Engineer: The target is a single-stranded DNA-binding protein from Eubacteriales, and the binder is a nanobody. Both chains are numbered sequentially.

Target sequence: MNCVSLVGRLTKDPELRYIPGSGTPVATFTIAIDRDYSKKDGTKDTDFIFIEVMGKTAEYVSSYITKGRLVSIQGSIRVDNYQDQSGERKNFTKVSAKRVKSLSSIKKSAIEEPEFQPIDDNDVPF

Starting binder: QVQLQESGGGLVQAGGSLRLSCAASGRTSSIFEMGWFRQAPGKEREFVTAINLDFGLANYADSVKGRFTISRDNAKNTAYLQMNSLKPEDTAVYYCAGGAYSFATKAEEYDYWGQGTQVTVSS

Co-folded model of the target and the binder:
């Protein structure tokens, strides 16, 4: 079983691309997650975790989730291997997200936001 | 709709250095990895190196480790290949490639190709 659940804040707006041929949307972003304990100087270490999401969820994320937004991620860990310039084998860890859910509320203003309603099958609790 | 243009090839003596450039133009938002393949006469096109444009992480073939360095300038949509300590077996046509997959090492994983630039290393 390869399953991970994360809560963190986007460090930048997502990047959206489309796979040539299939046209499958792919969105990528990094989330920042503070560790559970503080260092002696009162600061916390932060983990930066690369997230990749595909399909309709990718288009949703790129359109409606921005830098600083708090999100929950459910997905699986993917580890890519590569060889660096010196010939040492390295790996790069990312999360292939199945579900992305915004945990930040959108403040209402005097002007209604355009038409958006999240239609994300991955967000259905049952 | 993406065009890749290599430059910087030429003739060099063994032990010498050369720097290749690959400029991408057109719909460059569809490229997340840029790299180099090479093809010697009578051989299959082989992976040399590639760099991920989001993370800046680079992958190298065993044959070029310690000698070649890939870098990028995202503002110019350009990748560079610094080739040092060149050997006669580095003689090939070098092709720039672009694609959407990270850490791709197979030619079929790349979607866009340049026309190639000749590198010749004399003994």
């Amino acid at each position: 079983m390869n399953c991970v659940s994360l809560v963190g804040r986007l460090t930048k707006d997502p990047e959206l691309r489309y796979i040539p041929g299939s046209g499958t949307p792919v969105a990528t972003f990094t989330i920042a997650i503070d560790r559970d304990y503080s260092k002696k100087d009162g600061t916390k270490d932060t983990d930066f975790i690369f997230i990749e999401v595909m399909g309709k969820t990718a288009e949703y994320v790129s359109s409606y989730i921005t830098k600083g937004r708090l999100v929950s991620i459910q997905g699986s860990i993917r580890v890519d291997n590569y060889q660096d310039q010196s010939g040492e084998r390295k790996n790069f860890t990312k999360v292939s997200a199945k579900r992305v859910k915004s945990l930040s509320s959108i403040k209402k203003s005097a002007i209604e936001e355009p038409e958006f309603q999240p239609i994300d099958d991955n967000d259905v609790p049952f | 709709q993406v065009q890749l243009q290599e430059s910087g090839g030429g003739l060099v003596q063994a032990g010498g250095s050369l720097r290749l450039s690959c400029a991408a133009s057109g719909r460059t938002s569809s490229i997340f990895e840029m790299g180099w393949f090479r093809q010697a006469p009578g051989k299959e096109r082989e992976f040399v190196t590639a760099i991920n444009l989001d993370f800046g992480l680079a992958n190298y073939a065993d044959s070029v480790k310690g000698r070649f360095t890939i870098s990028r300038d995202n503002a110019k949509n350009t990748a560079y290949l610094q080739m040092n300590s060149l050997k006669p077996e580095d003689t090939a046509v070098y092709y720039c490639a672009g694609g959407a997959y990270s850490f791709a090492t197979k030619a079929e994983e790349y979607d866009y190709w340049g026309q190639g630039t000749q590198v010749t290393v004399s003994s």

No laboratory measurements enter here: the structures and the effects on binding are all computational predictions. The first step is L57Y, in CDR2. What does it do?

Analyst: It is computed to be strongly unfavorable, so Leu57 stays. In the starting design, Leu57 packs against the target's Tyr82 and Phe92. With Tyr57 the model finds no reliable placement for the binder, so no new contacts can be read. A likely reason is that tyrosine is larger and more polar than the leucine that fits there.

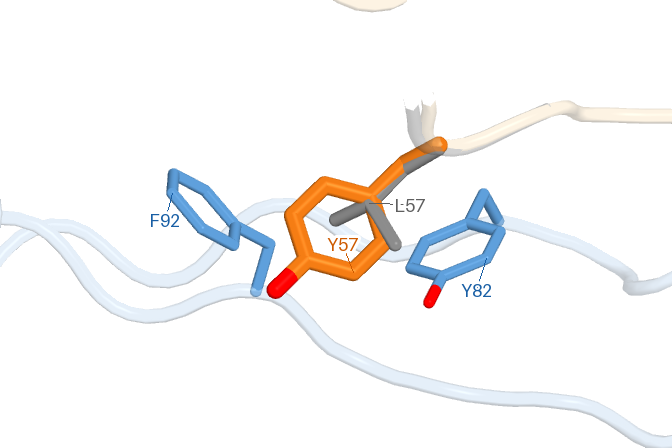
L57Y laid onto the earlier design's pose, with the old side chain in gray, the new one in orange and target residues Tyr82 and Phe92 in blue. In every panel, a dashed line is a polar contact in that particular model; the text goes by what most predictions agree on, which may be fewer bonds.

Engineer: Two positions along in CDR2, what about N59G?

Analyst: Strongly unfavorable, by computation, and Asn59 is kept. Its side chain hydrogen-bonds to the backbone of the target's Gln83 and also rests on Tyr82. Glycine has no side chain to do either job, which probably explains the result. Here too, the predicted complex is too uncertain to show what replaces those contacts.

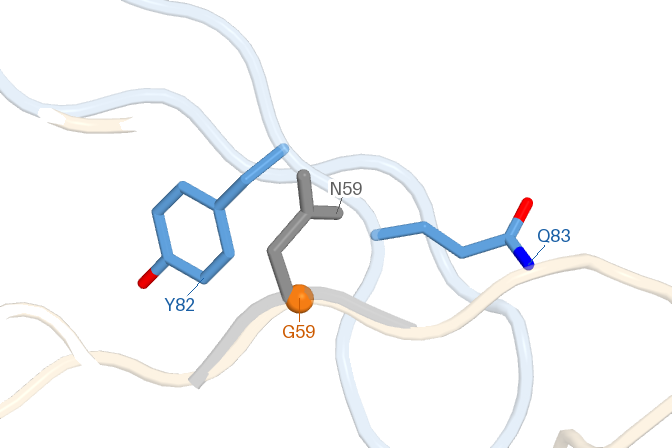
N59G laid onto the earlier design's pose, with target residues Tyr82 and Gln83.

Engineer: Moving to CDR3, the replacement is F103G.

Analyst: This is computed to be strongly unfavorable, and the best design so far is unchanged. Phe103 lies against the target's Asp80, Tyr82 and Phe92. Glycine takes away the whole aromatic side chain, and the model no longer places the binder with confidence. Losing that large nonpolar surface is the probable cause.

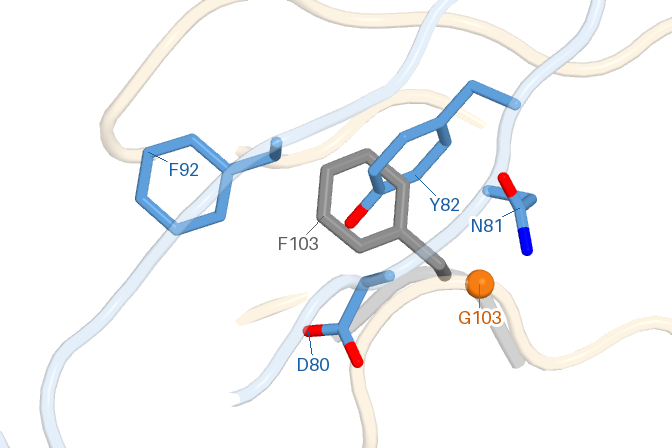
F103G, with target residues Asp80, Asn81, Tyr82 and Phe92.

Engineer: Next come three together: L57W + Y101F + F103Y, one in CDR2 and two in CDR3.

Analyst: The set is computed to be strongly unfavorable and is dropped. Leu57 and Phe103 both pack on Tyr82 and Phe92 of the target, while Tyr101 only grazes Ile19. No dependable pose emerges for the triple variant. Tryptophan may be too bulky at position 57, but the step can't show which replacement does the harm.

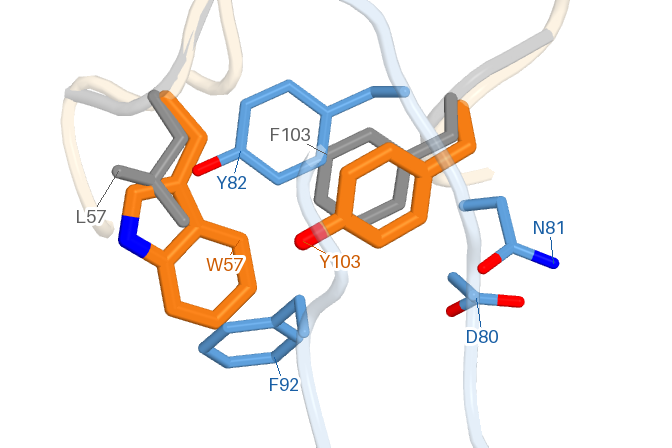
L57W and F103Y laid onto the earlier design's pose, with target residues Asp80, Asn81, Tyr82 and Phe92.

Engineer: Back in CDR2, how does F55L fare?

Analyst: F55L is computed to be favorable, and it is carried forward. Phe55 packs on the target's Phe50 and Phe92, and Leu55 touches the same two residues. The contact list therefore doesn't explain the gain. It does show that a smaller, nonpolar side chain can hold this spot without an aromatic ring.

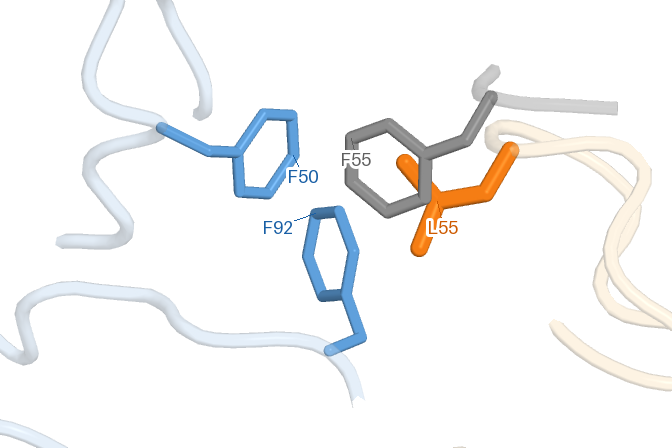
F55L, with target residues Phe50 and Phe92.

Engineer: On that design, what happens with L57F + A100P + Y112H?

Analyst: Together they are computed to be strongly unfavorable, so none is kept. Before the change, Leu57 packs on the target's Tyr82 and Phe92, while in CDR3 Ala100 meets Ile19 and Tyr112 meets Pro20. Afterwards the model can't settle the complex. Proline's rigidity could disturb the CDR3 loop, but three simultaneous changes leave the blame unassigned.

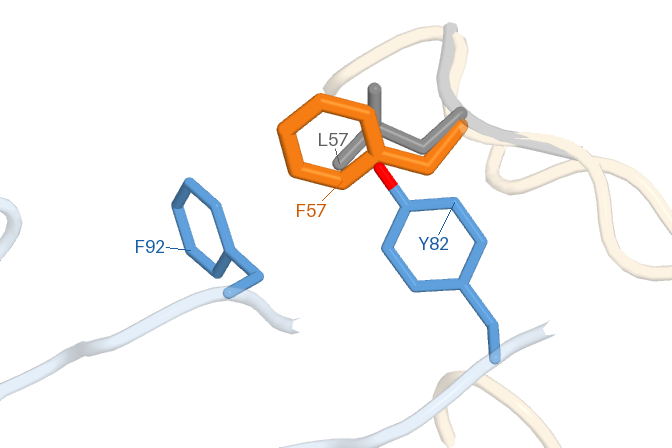
L57F laid onto the earlier design's pose, with target residues Tyr82 and Phe92.

Engineer: The next pair is F32L + L57Y, joining CDR1 and CDR2.

Analyst: Computed to be strongly unfavorable; both original residues stay. Phe32 packs on the target's Arg17 and Val26, and Leu57 on Tyr82 and Phe92. The variant's pose is unreliable. L57Y is also strongly unfavorable alone, in the starting design, so it may account for this result, and F32L can't be judged from the pair.

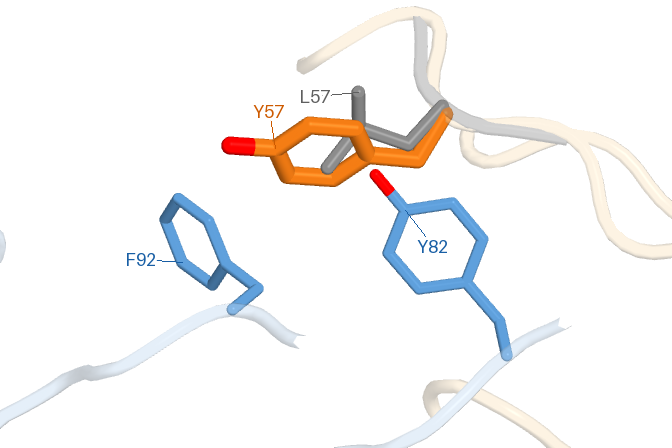
L57Y laid onto the earlier design's pose, with target residues Tyr82 and Phe92.

Engineer: Now F103M, a single replacement in CDR3.

Analyst: That one is computed to be strongly unfavorable, and Phe103 remains. The phenylalanine lies on the target's Asp80, Tyr82 and Phe92; with methionine, the predicted placement falls apart. Methionine is nonpolar and fairly large but has no ring, so the aromatic character of Phe103 probably matters here.

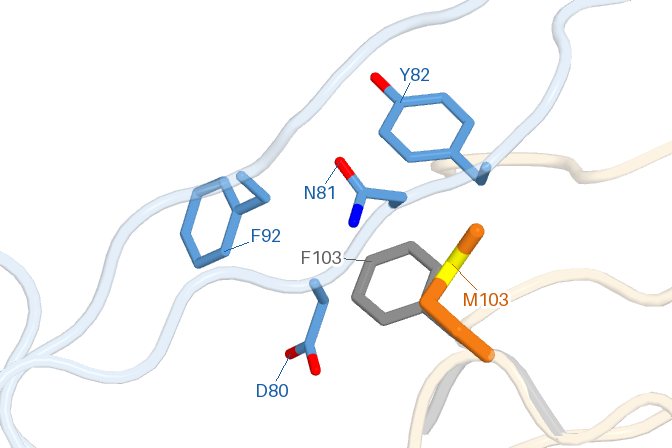
F103M laid onto the earlier design's pose, with target residues Asp80, Asn81, Tyr82 and Phe92.

Engineer: Then D54Y + F103Y, in CDR2 and CDR3.

Analyst: The pair is computed to be strongly unfavorable and isn't adopted. Asp54 forms a salt bridge with the target's Arg17, though it also sits near the like-charged Glu15. Phe103 keeps its packing role in the parent. The variant yields no trustworthy pose. Tyrosine can't replace the lost negative charge, a plausible contributor, but the two changes aren't separated.

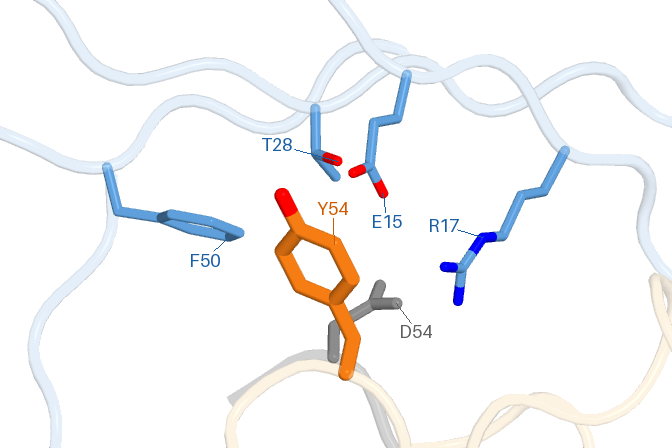
D54Y laid onto the earlier design's pose, with target residues Glu15, Arg17, Thr28 and Phe50.

Engineer: What about L57I + A100V + Y101L, in CDR2 and CDR3?

Analyst: Computed to be favorable, and all three are carried forward. Ile57 keeps Leu57's packing on the target's Tyr82 and Phe92. Val100 holds Ala100's contact with Ile19 and adds Val26, while residue 101 has no lasting contact before or after. The extra nonpolar surface at position 100 may help, but the gain belongs to the group.

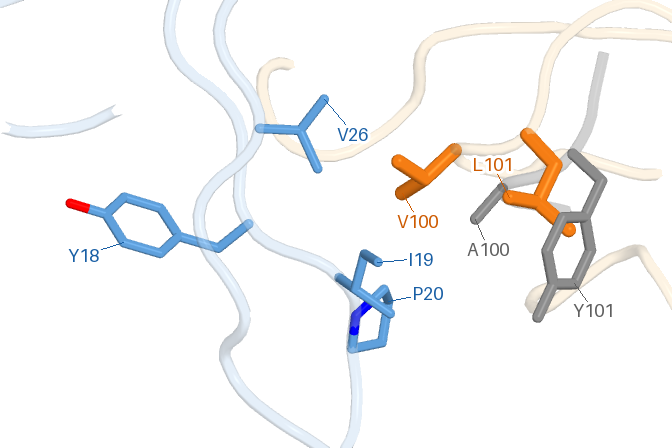
A100V and Y101L, with target residues Tyr18, Ile19, Pro20 and Val26.

Engineer: With those in place, the replacement is N52I in CDR2.

Analyst: It is computed to be favorable and joins the best design so far. Neither Asn52 nor Ile52 makes a lasting contact with the target. Elsewhere, the binder's Phe32 exchanges Thr28 for Phe50, and Ser102 gains a hydrogen bond to Lys94. Whether those shifts produce the gain is unclear.

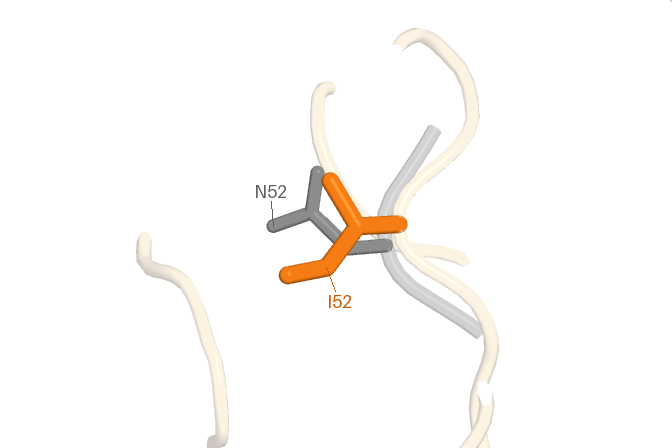
N52I, with no target residue close enough to be drawn.

Engineer: In CDR1, what does S30D do?

Analyst: Its computed effect is close to neutral, neither favorable nor unfavorable, so Ser30 stays for now. Serine and aspartate both sit at the edge of contact with the target's Arg17. Opposite charges might be expected to attract, yet the predicted pose shows no salt bridge, which fits the lack of change.

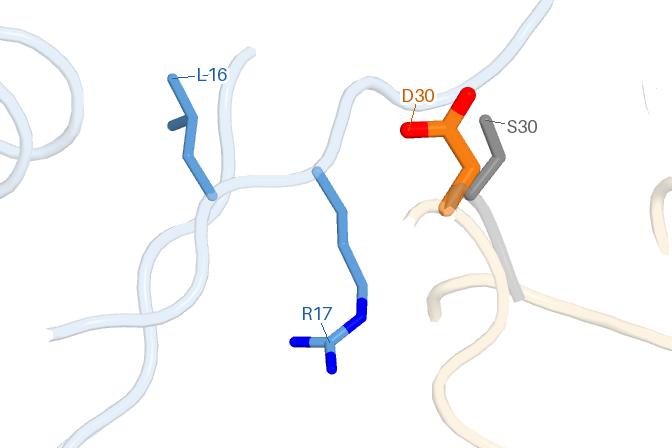
S30D, with target residues Leu16 and Arg17.

Engineer: The next pair is F32W + L55V, in CDR1 and CDR2.

Analyst: Strongly unfavorable, as computed, and neither is kept. Trp32 retains Phe32's contacts with the target's Arg17 and Phe50 and adds Thr28. Val55 still reaches Phe50 but loses Phe92, perhaps because valine is shorter than leucine. Asp54 also trades its salt bridge with Arg17 for one with Lys12, and Ser102 loses its hydrogen bond to Lys94. The pair can't be divided into separate effects.

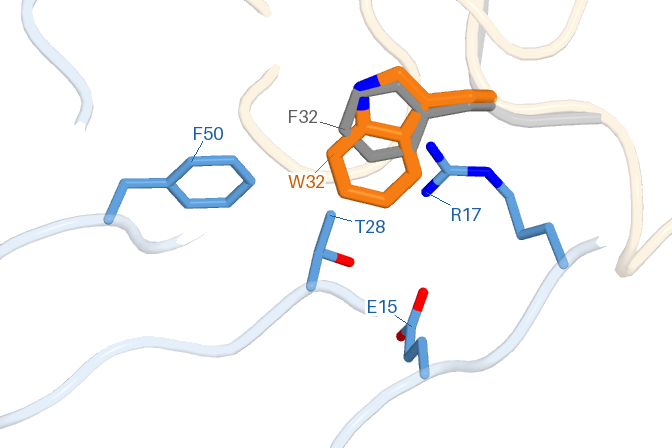
F32W, with target residues Glu15, Arg17, Thr28 and Phe50.

Engineer: And I57L + N59L + D111R, spanning CDR2 and CDR3?

Analyst: This trio is computed to be strongly unfavorable, and the best design so far stands. Leu57 packs on the target's Tyr82 and Phe92 just as Ile57 does, and Arg111 still rests on Pro20 as Asp111 does. Leu59 keeps Tyr82 but loses the hydrogen bond to Gln83's backbone, which a leucine side chain can't make. That loss is a likely contributor, though not an isolated one.

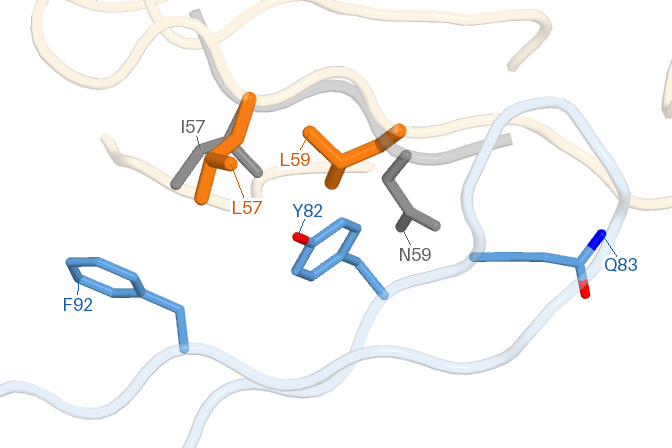
I57L and N59L, with target residues Tyr82, Gln83 and Phe92.

Engineer: S30D returns, now as S30D + E33A, both in CDR1.

Analyst: The pair is computed to be favorable, and both are carried forward. Asp30's side chain now hydrogen-bonds to the backbone of the target's Tyr18, while residue 33 has no lasting contact either way. Ile52 gains Phe92 and Leu101 gains Ile19, but the hydrogen bonds from Asp62 to Gln83 and Ser102 to Lys94 disappear. S30D alone is neutral, so the new bond may depend on its partner; E33A is never tested alone.

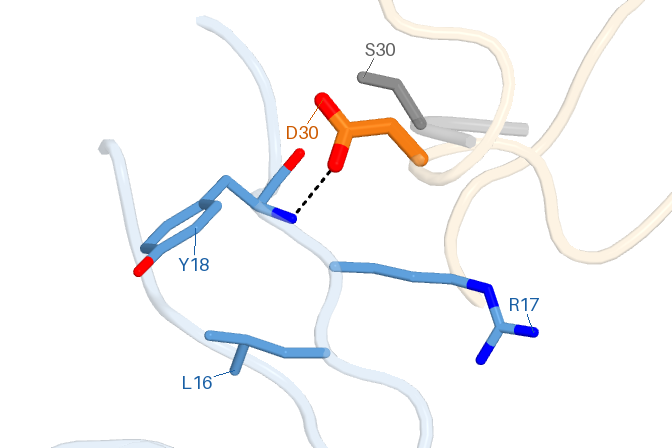
S30D, with target residues Leu16, Arg17 and Tyr18.

Engineer: What follows from R27F + L101F, in CDR1 and CDR3?

Analyst: The result is computed to be unfavorable, less severely than the strongest failures, and both are left out. Arg27 packs on the target's Tyr18, but Phe27 has no lasting contact. Leu101 touches Ile19, Val26 and Met54; Phe101 loses Val26. The larger, more rigid ring may fit that nonpolar patch less well, but the two effects remain entangled.

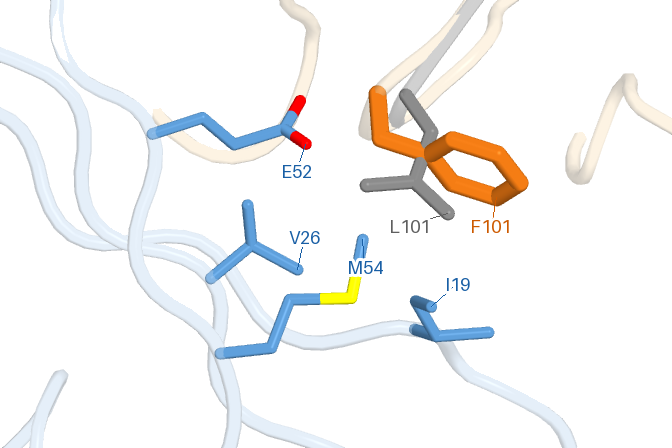
L101F, with target residues Ile19, Val26, Glu52 and Met54.

Engineer: Which design is the overall best?

Analyst: It is the one reached with S30D + E33A. Relative to the start, it carries S30D, E33A, N52I, F55L, L57I, A100V and Y101L, and is computed to be strongly favorable.

Final binder: QVQLQESGGGLVQAGGSLRLSCAASGRTSDIFAMGWFRQAPGKEREFVTAIILDLGIANYADSVKGRFTISRDNAKNTAYLQMNSLKPEDTAVYYCAGGVLSFATKAEEYDYWGQGTQVTVSS

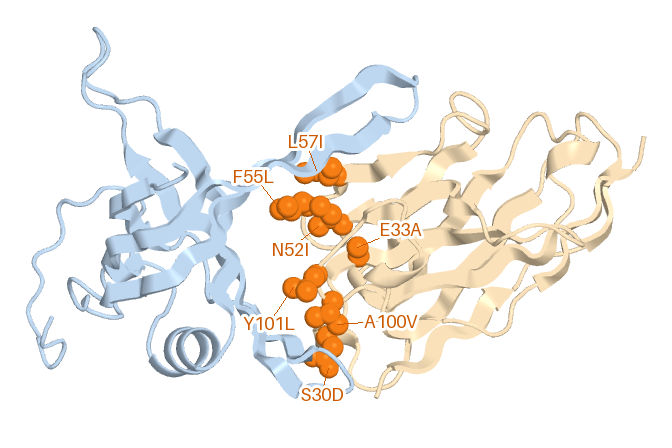
The whole final complex, with the target in pale blue, the binder in pale orange and the side chains that differ from the start as orange spheres.

Engineer: So what does this target want from a binder?

Analyst: The predictions favor a nonpolar core facing the target's Phe50, Tyr82 and Phe92. Position 55 suits leucine. Position 57 suits compact isoleucine or leucine; tyrosine is unfavorable there alone, while tryptophan and phenylalanine appear only in unfavorable groups. Position 103 favors phenylalanine: glycine and methionine each fail alone, and tyrosine fails only in company.

Beside that core, Asn59 should keep its hydrogen bond to Gln83's backbone. Tyr60, Gly66 and Phe68 add backbone hydrogen bonds to Gln83 and Gln85, though none of them is varied. Valine at 100 and leucine at 101 suit the nonpolar patch around Ile19 and Val26, with their individual shares unresolved.

On the charged side, Asp54 pairs with Arg17 and is best left acidic, while Asp30 looks useful together with Ala33. The predictions advise against removing Phe103's ring, losing Asn59's polar side chain or placing tyrosine at 57. The evidence on Phe32, Asp111 and Tyr112 comes only from combined changes, so keeping them is the cautious choice.